Biochemist: The target is an Rrf2 family transcriptional regulator from a Planctomycetota bacterium.

Target sequence: MSNGLFPQTVEYALRLMAHLAVAGRNGSLPSQDLAEATDIPLAYVSKVLRKLVVAGLLESQRGHGGGFRLAKSPSRISFAAIMEAVGYEPEPRACAFGQERCDSENPCLLHPAYAALKERFADWARNTTLTDVRRGTSGRYIL

Starting minibinder: SNKSIEELFEEGERLIKEIEKKLEKKGKLEFYRAPIELLSEVFKEGRFNDKELMEEGIEFAKMILQ

Here is the predicted structure of the unmutated complex.
């Protein structure tokens, strides 16, 4: 299973931001270089980068040799901010299992465990920044 | 637990695949979309170094498989 049910947009955003935090320290990188470095389709990279600029996490530069760079220091860019920038909502739905509400006739026995895990994940995302990222020996980003 | 971060990622990935197979056979895969998405995020390579969170994710995945 390559992607599970999680939207690829969040994965691509985290990959792009991690690469910029590690490799982009001396200036901006063009979208084509970012696409090649992260193995993300160029058209999709452009869409994700735009969302990150709109959210204030990246700056774009126009003209020949332009590109994208972090708008803030890596220590001020949390994973939660990146996820929000591309539309990931950590807020649970009314029912953990896709129902509009849990009711007494179809109780969600797993809902308390789901809610606890979701909050634990959200806390992790809020407390993890791009300074926690580094490139491993395989070229993958690790914490 | 004495498991490494990598072992926890591998275990979580295996459990998610097993959950998807079980739920697809029962026709309930879409009903569990939100829990499966959360587990997939917990076990994405290179996102977590929090063993306690991953262990909690494994326990939640096992509850789904019961």
């Amino acid at each position: 299973m390559s992607n599970g049910l999680f939207p690829q947009t969040v994965e691509y955003a985290l990959r792009l931001m991690a690469h910029l935090a590690v490799a982009g320290r001396n200036g901006s990188l063009p979208s084509q270089d970012l696409a090649e470095a992260t193995d993300i389709p160029l058209a999709y990279v452009s869409k994700v980068l735009r969302k990150l600029v709109v959210a204030g996490l990246l700056e774009s530069q126009r003209g020949h040799g332009g590109g994208f760079r972090l708008a803030k220091s890596p220590s001020r860019i949390s994973f939660a901010a990146i996820m929000e920038a591309v539309g990931y909502e950590p807020e649970p739905r009314a029912c953990a299992f896709g129902q509009e509400r849990c009711d007494s006739e179809n109780p969600c026995l797993l809902h308390p465990a789901y809610a606890a895990l979701k909050e634990r994940f959200a806390d992790w995302a809020r407390n993890t920044t791009l300074t926690d990222v580094r490139r491993g020996t395989s070229g993958r980003y690790i914490l | 637990s004495n498991k490494s971060i990598e072992e926890l990622f591998e275990e979580g990935e295996r459990l998610i695949k097993e959950i998807e197979k079980k739920l697809e056979k029962k026709g309930k895969l879409e009903f569990y979309r939100a829990p499966i998405e959360l587990l997939s995020e917990v076990f994405k390579e290179g996102r977590f170094n929090d063993k306690e969170l991953m262990e909690e994710g494994i326990e939640f995945a096992k509850m789904i498989l019961q």

Structural biologist: Every structure and outcome here comes from computation, not measurement.

Biochemist: The first trial is G46H, in the binder's second helix, where Gly46 grazes the target's Ile142 and Leu143. True or false: it costs some predicted binding.

Structural biologist: False; predicted binding is retained. His46 only brushes the target's Arg140 through Leu143, apparently adding little. The starting design stays as the reference.

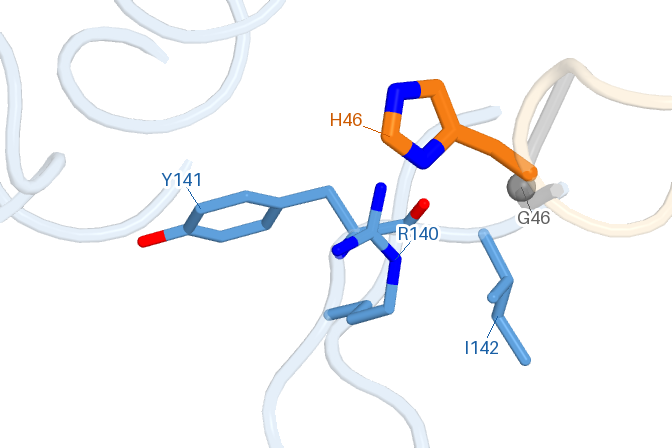
G46H beside the target's Arg140, Tyr141 and Ile142, with the old side chain gray, the new one orange and target residues blue. In every panel, a dashed line is a polar contact in that particular model; the description keeps to bonds found in a majority of the models.

Biochemist: Ala34, in the same helix, lightly touches the target's Ala96 and Tyr114. How would you describe the impact of A34Q?

Structural biologist: Negative, the predictions suggest. Gln34 makes the same faint contacts, so they don't explain the loss.

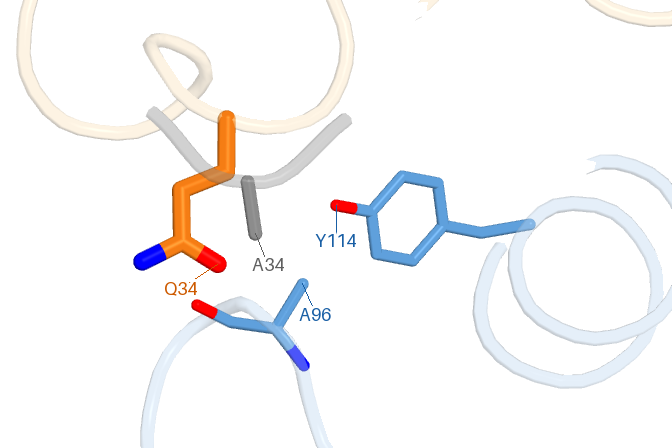
A34Q with the target's Ala96 and Tyr114.

Biochemist: Also in that helix, Arg33 has no consistent target contact and Glu37 skims the target's Phe6. Does the R33M/E37P variant bind more tightly than the reference?

Structural biologist: No, it is predicted to bind far less tightly, and no reliable complex emerges. Proline lacks the backbone NH needed for helical hydrogen bonding, making it a suspect, but the two substitutions aren't tested separately.

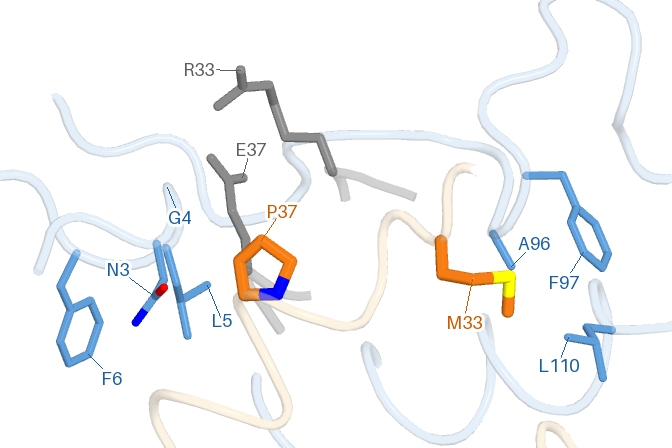
R33M/E37P with nearby target residues, including Phe6, Ala96 and Phe97.

Biochemist: Back at Ala34, with its light touch on the target's Ala96 and Tyr114, does A34P reduce the binder's hold?

Structural biologist: Yes, the predicted hold is greatly reduced, and the binder can't be placed with confidence. Proline probably distorts the helix that presents the binder's Pro35 and Leu38 to the target.

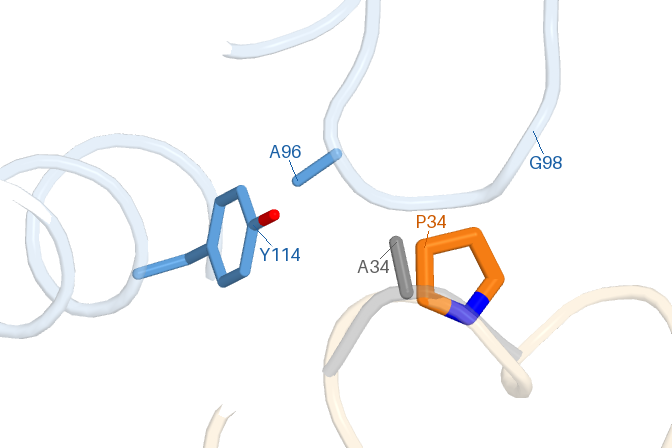
A34P laid onto the reference pose, near the target's Ala96, Gly98 and Tyr114.

Biochemist: Leu53, in the binder's third helix, rests against the target's Arg120, Phe121 and Trp124. Imagine a version differing only by L53Q. How would its affinity compare?

Structural biologist: Lower predicted affinity than the reference. The binder sits differently, with Gln53 just reaching the target's Ala113. A polar amide is probably a poor replacement for leucine against two aromatic rings.

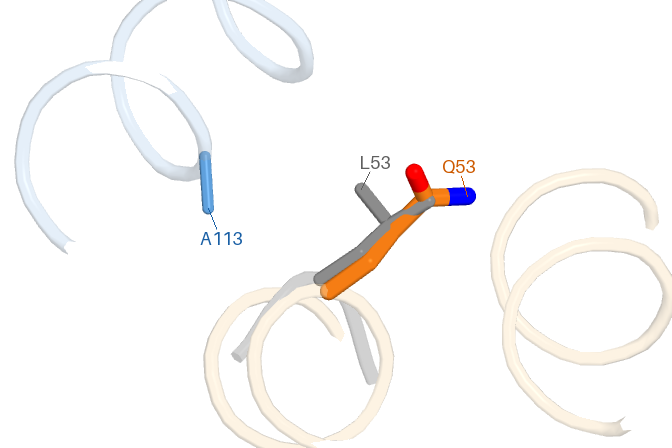
L53Q near the target's Ala113, with the old binder laid onto the new pose.

Biochemist: Does L53K, replacing that same leucine, compromise recognition of the target?

Structural biologist: Yes, predicted recognition is severely compromised, with no dependable binding arrangement. Lysine would bring a charge into a nonpolar patch, close to the target's positive Arg120. Both results suggest this position needs a hydrophobic side chain.

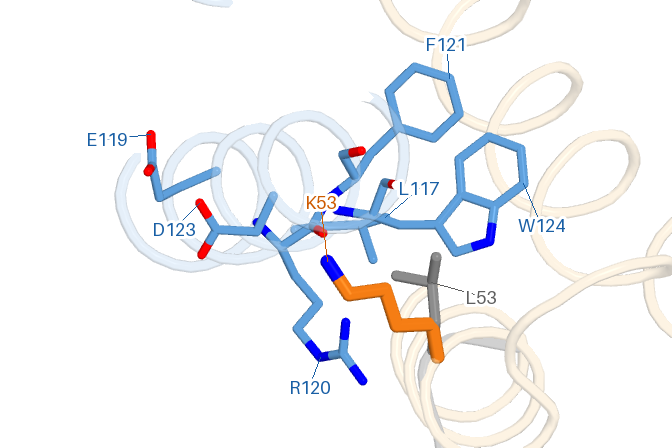
L53K laid onto the reference pose, near the target's Arg120, Phe121 and Trp124.

Biochemist: True or false: G46A, at the glycine grazing the target's Ile142 and Leu143, costs predicted binding.

Structural biologist: False; predicted binding is retained. The binder shifts and Ala46 brushes the target's Trp124. The binder's Glu37 and Val42 gain contacts while its Glu41 leaves the target's Phe6, perhaps an even trade. The reference is unchanged.

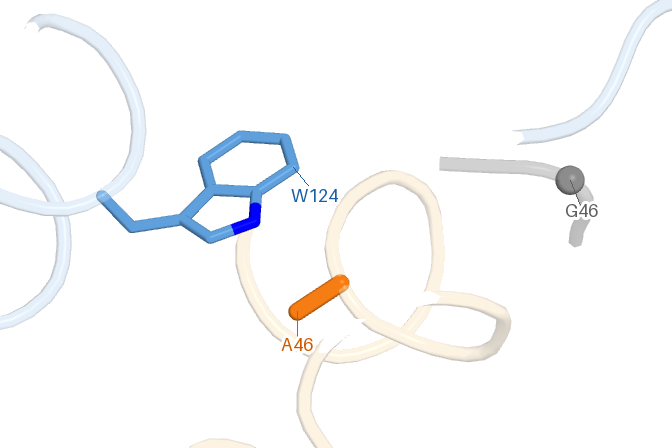
G46A near the target's Trp124, with the old binder laid onto the new pose.

Biochemist: Glu45, in the second helix, has no lasting contact with the target. What is the impact of E45I?

Structural biologist: Negligible in the predictions. Ile45 nestles against the target's Phe6, Met83, Phe121 and Trp124, and the binder's Val42 and Phe48 gain contacts too. It's unclear why that brings no advantage, and the substitution isn't kept.

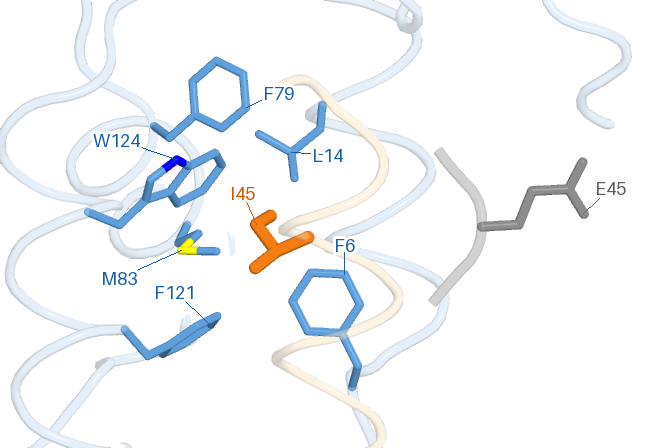
E45I among the target's Phe6, Met83, Phe121 and Trp124, with the old binder laid onto the new pose.

Biochemist: Phe48, at the end of that helix, makes glancing contact with the target's Trp124 and Leu143. Does F48W bind more tightly?

Structural biologist: Yes, more tightly, by prediction, so it becomes the reference. Tryptophan offers a larger aromatic surface, but Trp48 has no persistent target contact in this model, leaving the gain unexplained.

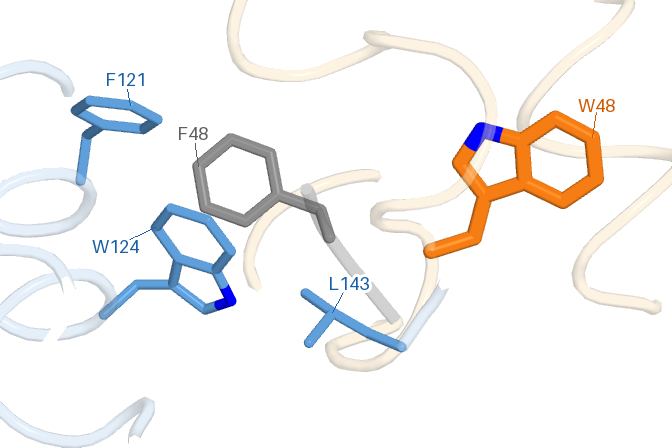
F48W with the target's Phe121, Trp124 and Leu143.

Biochemist: In the new reference, Phe31 of the second helix only skims the target's Phe97. Does F31E reduce the hold?

Structural biologist: Yes, the modelled hold is reduced. Glu31 forms a salt bridge with the target's Arg101, and the binder's Trp48 gains aromatic partners. However, the binder's Leu38 loses the target's Lys118 and Phe121, and its Gly46 loses a backbone hydrogen bond to the target's Leu143. Those losses may outweigh the gains.

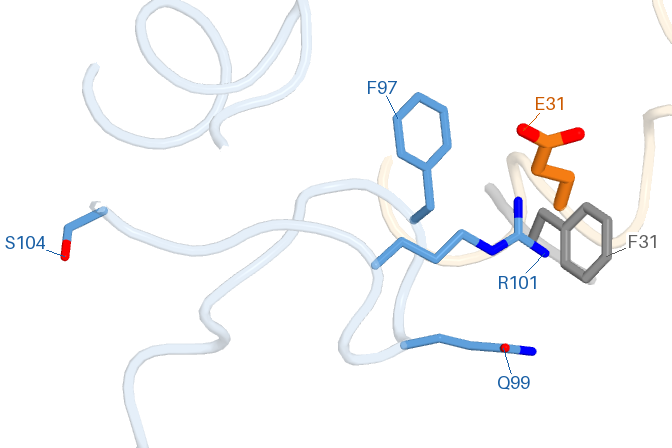
F31E with the target's Phe97, Gln99, Arg101 and Ser104.

Biochemist: Glu37 now lies against the target's Asn3 and Gly4. Imagine changing only that residue, with E37Q. How would affinity compare?

Structural biologist: Comparable predicted affinity. Gln37 rests on the target's Leu5 and hydrogen-bonds to its backbone, which may simply replace the earlier contacts. The charge seems dispensable, but the reference keeps Glu37.

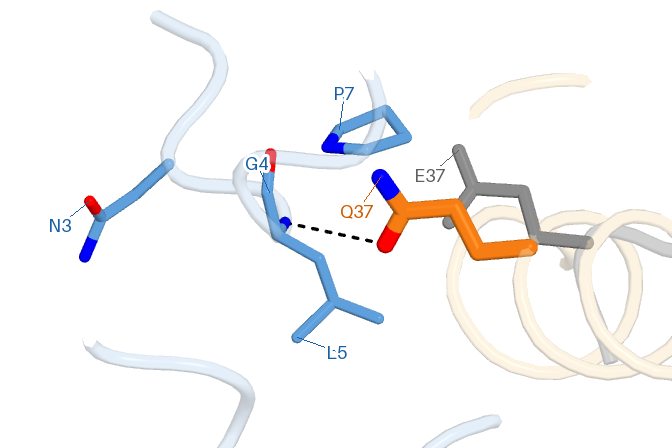
E37Q with the target's Asn3, Gly4, Leu5 and Pro7.

Biochemist: Next is F31E/E41F. Phe31 skims the target's Phe97, while Glu41, midway along the second helix, meets the target's Gly4, Phe6 and Phe121. Does the pair compromise recognition?

Structural biologist: No, predicted recognition improves, and both substitutions enter the reference. Glu31 still only skims Phe97, but Phe41 settles among the target's Phe6, Pro7, Val10, Met83, Tyr88 and Phe121. The binder shifts, bringing its Val42 onto the target's Leu117 and Phe121, while its Glu45 gives up a salt bridge to the target's Arg140. Since F31E alone was unfavorable, E41F likely drives the gain by putting a ring, in place of a charge, into a hydrophobic pocket.

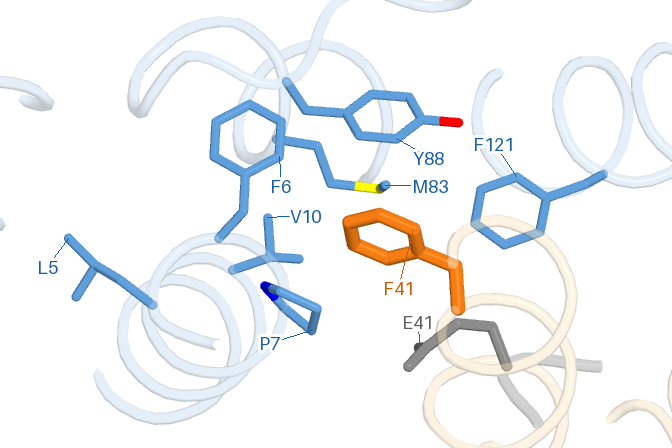
E41F with target residues including Phe6, Pro7, Val10, Met83, Tyr88 and Phe121.

Biochemist: Tyr32, early in the second helix, leans on the target's Phe97 and Leu110. True or false: Y32I costs predicted binding.

Structural biologist: True, binding is predicted to weaken. Ile32 keeps Phe97 but loses Leu110, and the binder's Pro35 and Leu38 also shed contacts. The shorter, branched side chain probably can't span the surface that the ring covers.

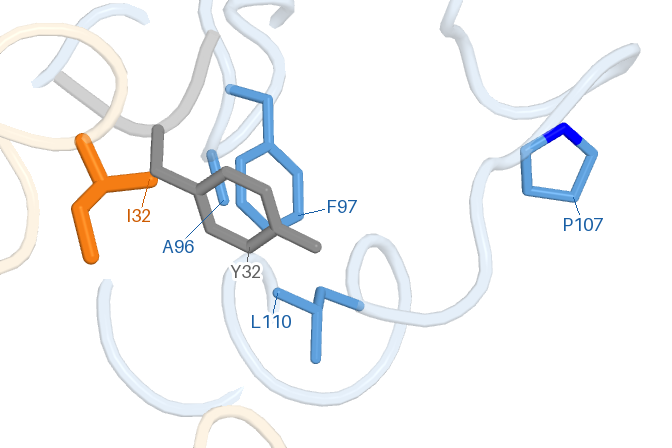
Y32I with the target's Ala96, Phe97, Pro107 and Leu110.

Biochemist: Glu31 has just that faint contact with the target's Phe97. How would you describe the impact of E31M?

Structural biologist: Negative, according to the model. Met31 makes fuller contact with Phe97, but the binder's Leu38 loses the target's Tyr114, and its Phe41 trades the target's Pro7 and Val10 for Leu14 and Trp124. The local gain may come at the expense of the central fit.

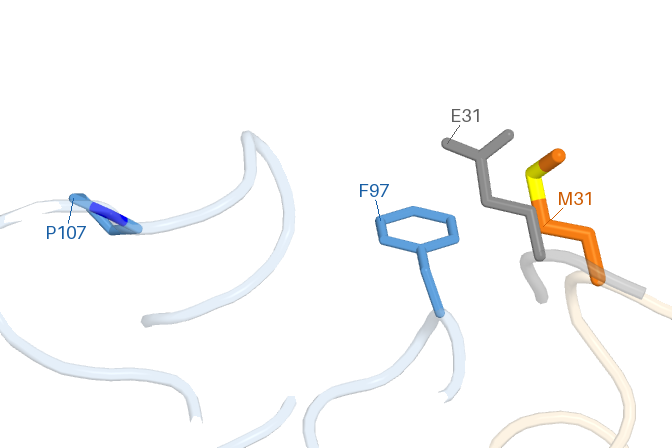
E31M with the target's Phe97 and Pro107.

Biochemist: In the current reference, Trp48 is surrounded by the target's Leu14, Ala18, Phe79, Trp124, Tyr141, Ile142 and Leu143. Does W48F bind more tightly?

Structural biologist: No, less tightly, the predictions say. Phe48 keeps only Tyr141 of those partners. In this pose, the smaller ring seems unable to fill the pocket.

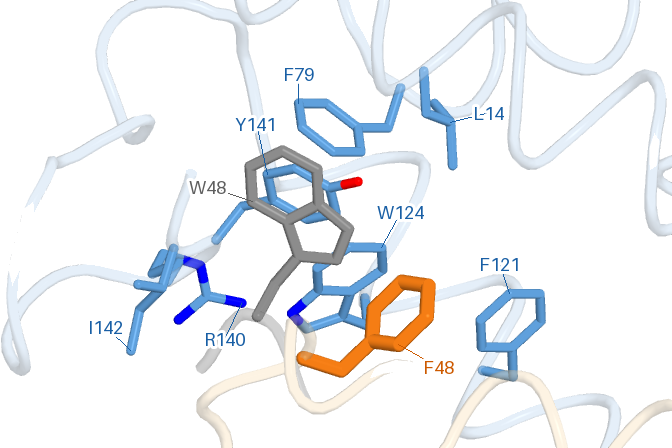
W48F with target residues including Leu14, Phe79, Trp124 and Tyr141.

Biochemist: Leu38, in the second helix, sits against the target's Tyr114, Leu117, Lys118 and Phe121. Does L38M reduce the hold?

Structural biologist: Yes, the predicted hold is reduced. Met38 keeps the same partners, though the binder's Phe41 loses the target's Phe6. Leucine's branched shape may fit better than a flexible methionine, but the contacts say little.

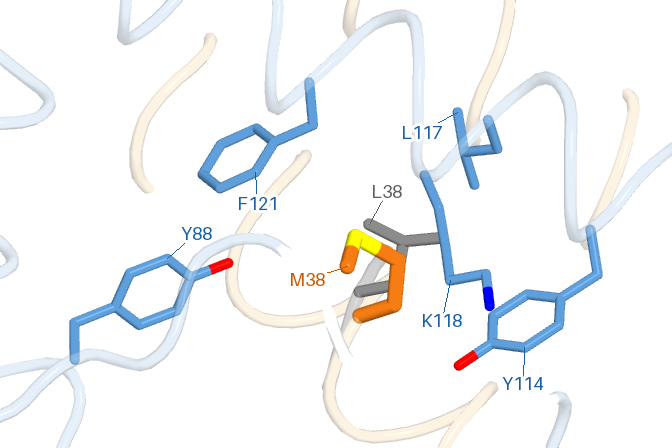
L38M with the target's Tyr114, Leu117, Lys118 and Phe121.

Biochemist: Imagine a version differing only by W48I, replacing the tryptophan in the pocket lined by the target's Leu14, Phe79 and Trp124. How would affinity compare?

Structural biologist: Roughly unchanged in the predictions. Ile48 keeps only Trp124, but the binder shifts: its Phe41 reaches the target's Glu11 and Leu14, and its Lys44 meets Glu11, while other contacts lapse. That rearrangement may compensate, so side-chain size alone can't explain position 48. The reference keeps Trp48.

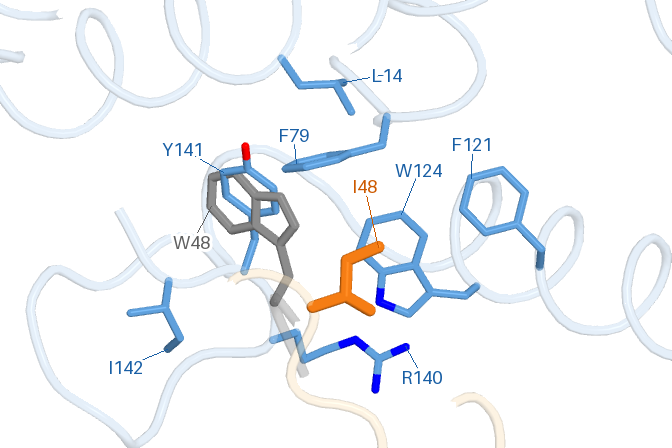
W48I with target residues including Leu14, Phe79, Trp124 and Tyr141.

Biochemist: Gly46 now makes no regular contact with the target. Does G46A compromise recognition in this reference?

Structural biologist: No, predicted recognition improves, and this becomes the reference. Ala46 makes no regular contact either. Alanine favors a helix more than glycine does and may steady the segment between the binder's Phe41 and Trp48. It made no difference in the starting design, so any such benefit depends on context.

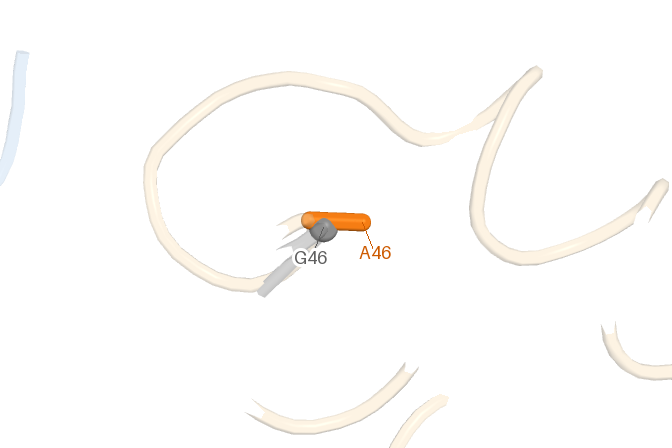
G46A, with no target residue close enough to be drawn.

Biochemist: Glu45 now rests on the target's Phe121 and Trp124, near the like charge of the target's Glu11. True or false: E45F costs predicted binding.

Structural biologist: True, predicted binding drops. Phe45 contacts the target's Val10, Glu11, Leu14 and Trp124, and the binder's Lys44 gains a salt bridge to Glu11. But the binder's Trp48 loses Leu14 and Trp124, suggesting that the two rings compete for space. Glu45 stays.

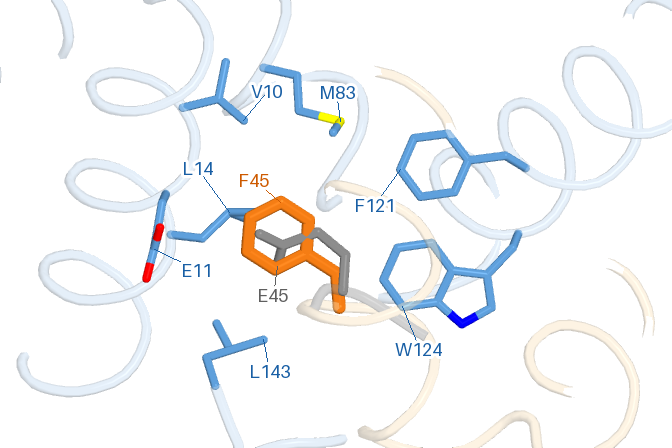
E45F with target residues including Val10, Glu11, Leu14 and Trp124.

Biochemist: Which design is best overall?

Structural biologist: The one carrying F31E/E41F/G46A/W48 in place of the original residues, the last of these coming from F48W. It is predicted to bind far better than the starting design, with a confidently modelled interface.

Final sequence: SNKSIEELFEEGERLIKEIEKKLEKKGKLEEYRAPIELLSFVFKEARWNDKELMEEGIEFAKMILQ

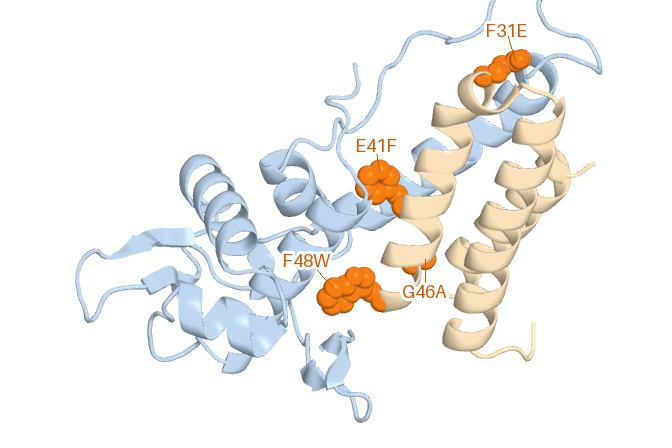
The final complex, with the target pale blue, the binder pale orange and the side chains that differ from the start as orange spheres.

Biochemist: So what does this target want from a binder?

Structural biologist: The predictions favor hydrophobic side chains on the second and third helices, covering the target's helical face from Leu110 to Trp124. They favor leucine at binder positions 38 and 53, both touching the target's Phe121, and phenylalanine at 41, against the target's Pro7, Val10 and Tyr88. Tyrosine suits position 32, beside the target's Leu110. Tryptophan suits 48, in the pocket by the target's Leu14 and Phe79, although isoleucine does about as well in a shifted pose. Alanine at 46 helps in this setting.

The binder's Pro35, Val42, Phe60 and Met63 extend the nonpolar surface, and its Asp50 and Glu56 form salt bridges with the target's Arg120, though no trial varies these residues.

The predictions argue against new prolines in the second helix, polar or charged residues at 53, and a ring at 45 that crowds Trp48. They also discourage adding a local contact, as Met31 does, when it unsettles the main hydrophobic anchors.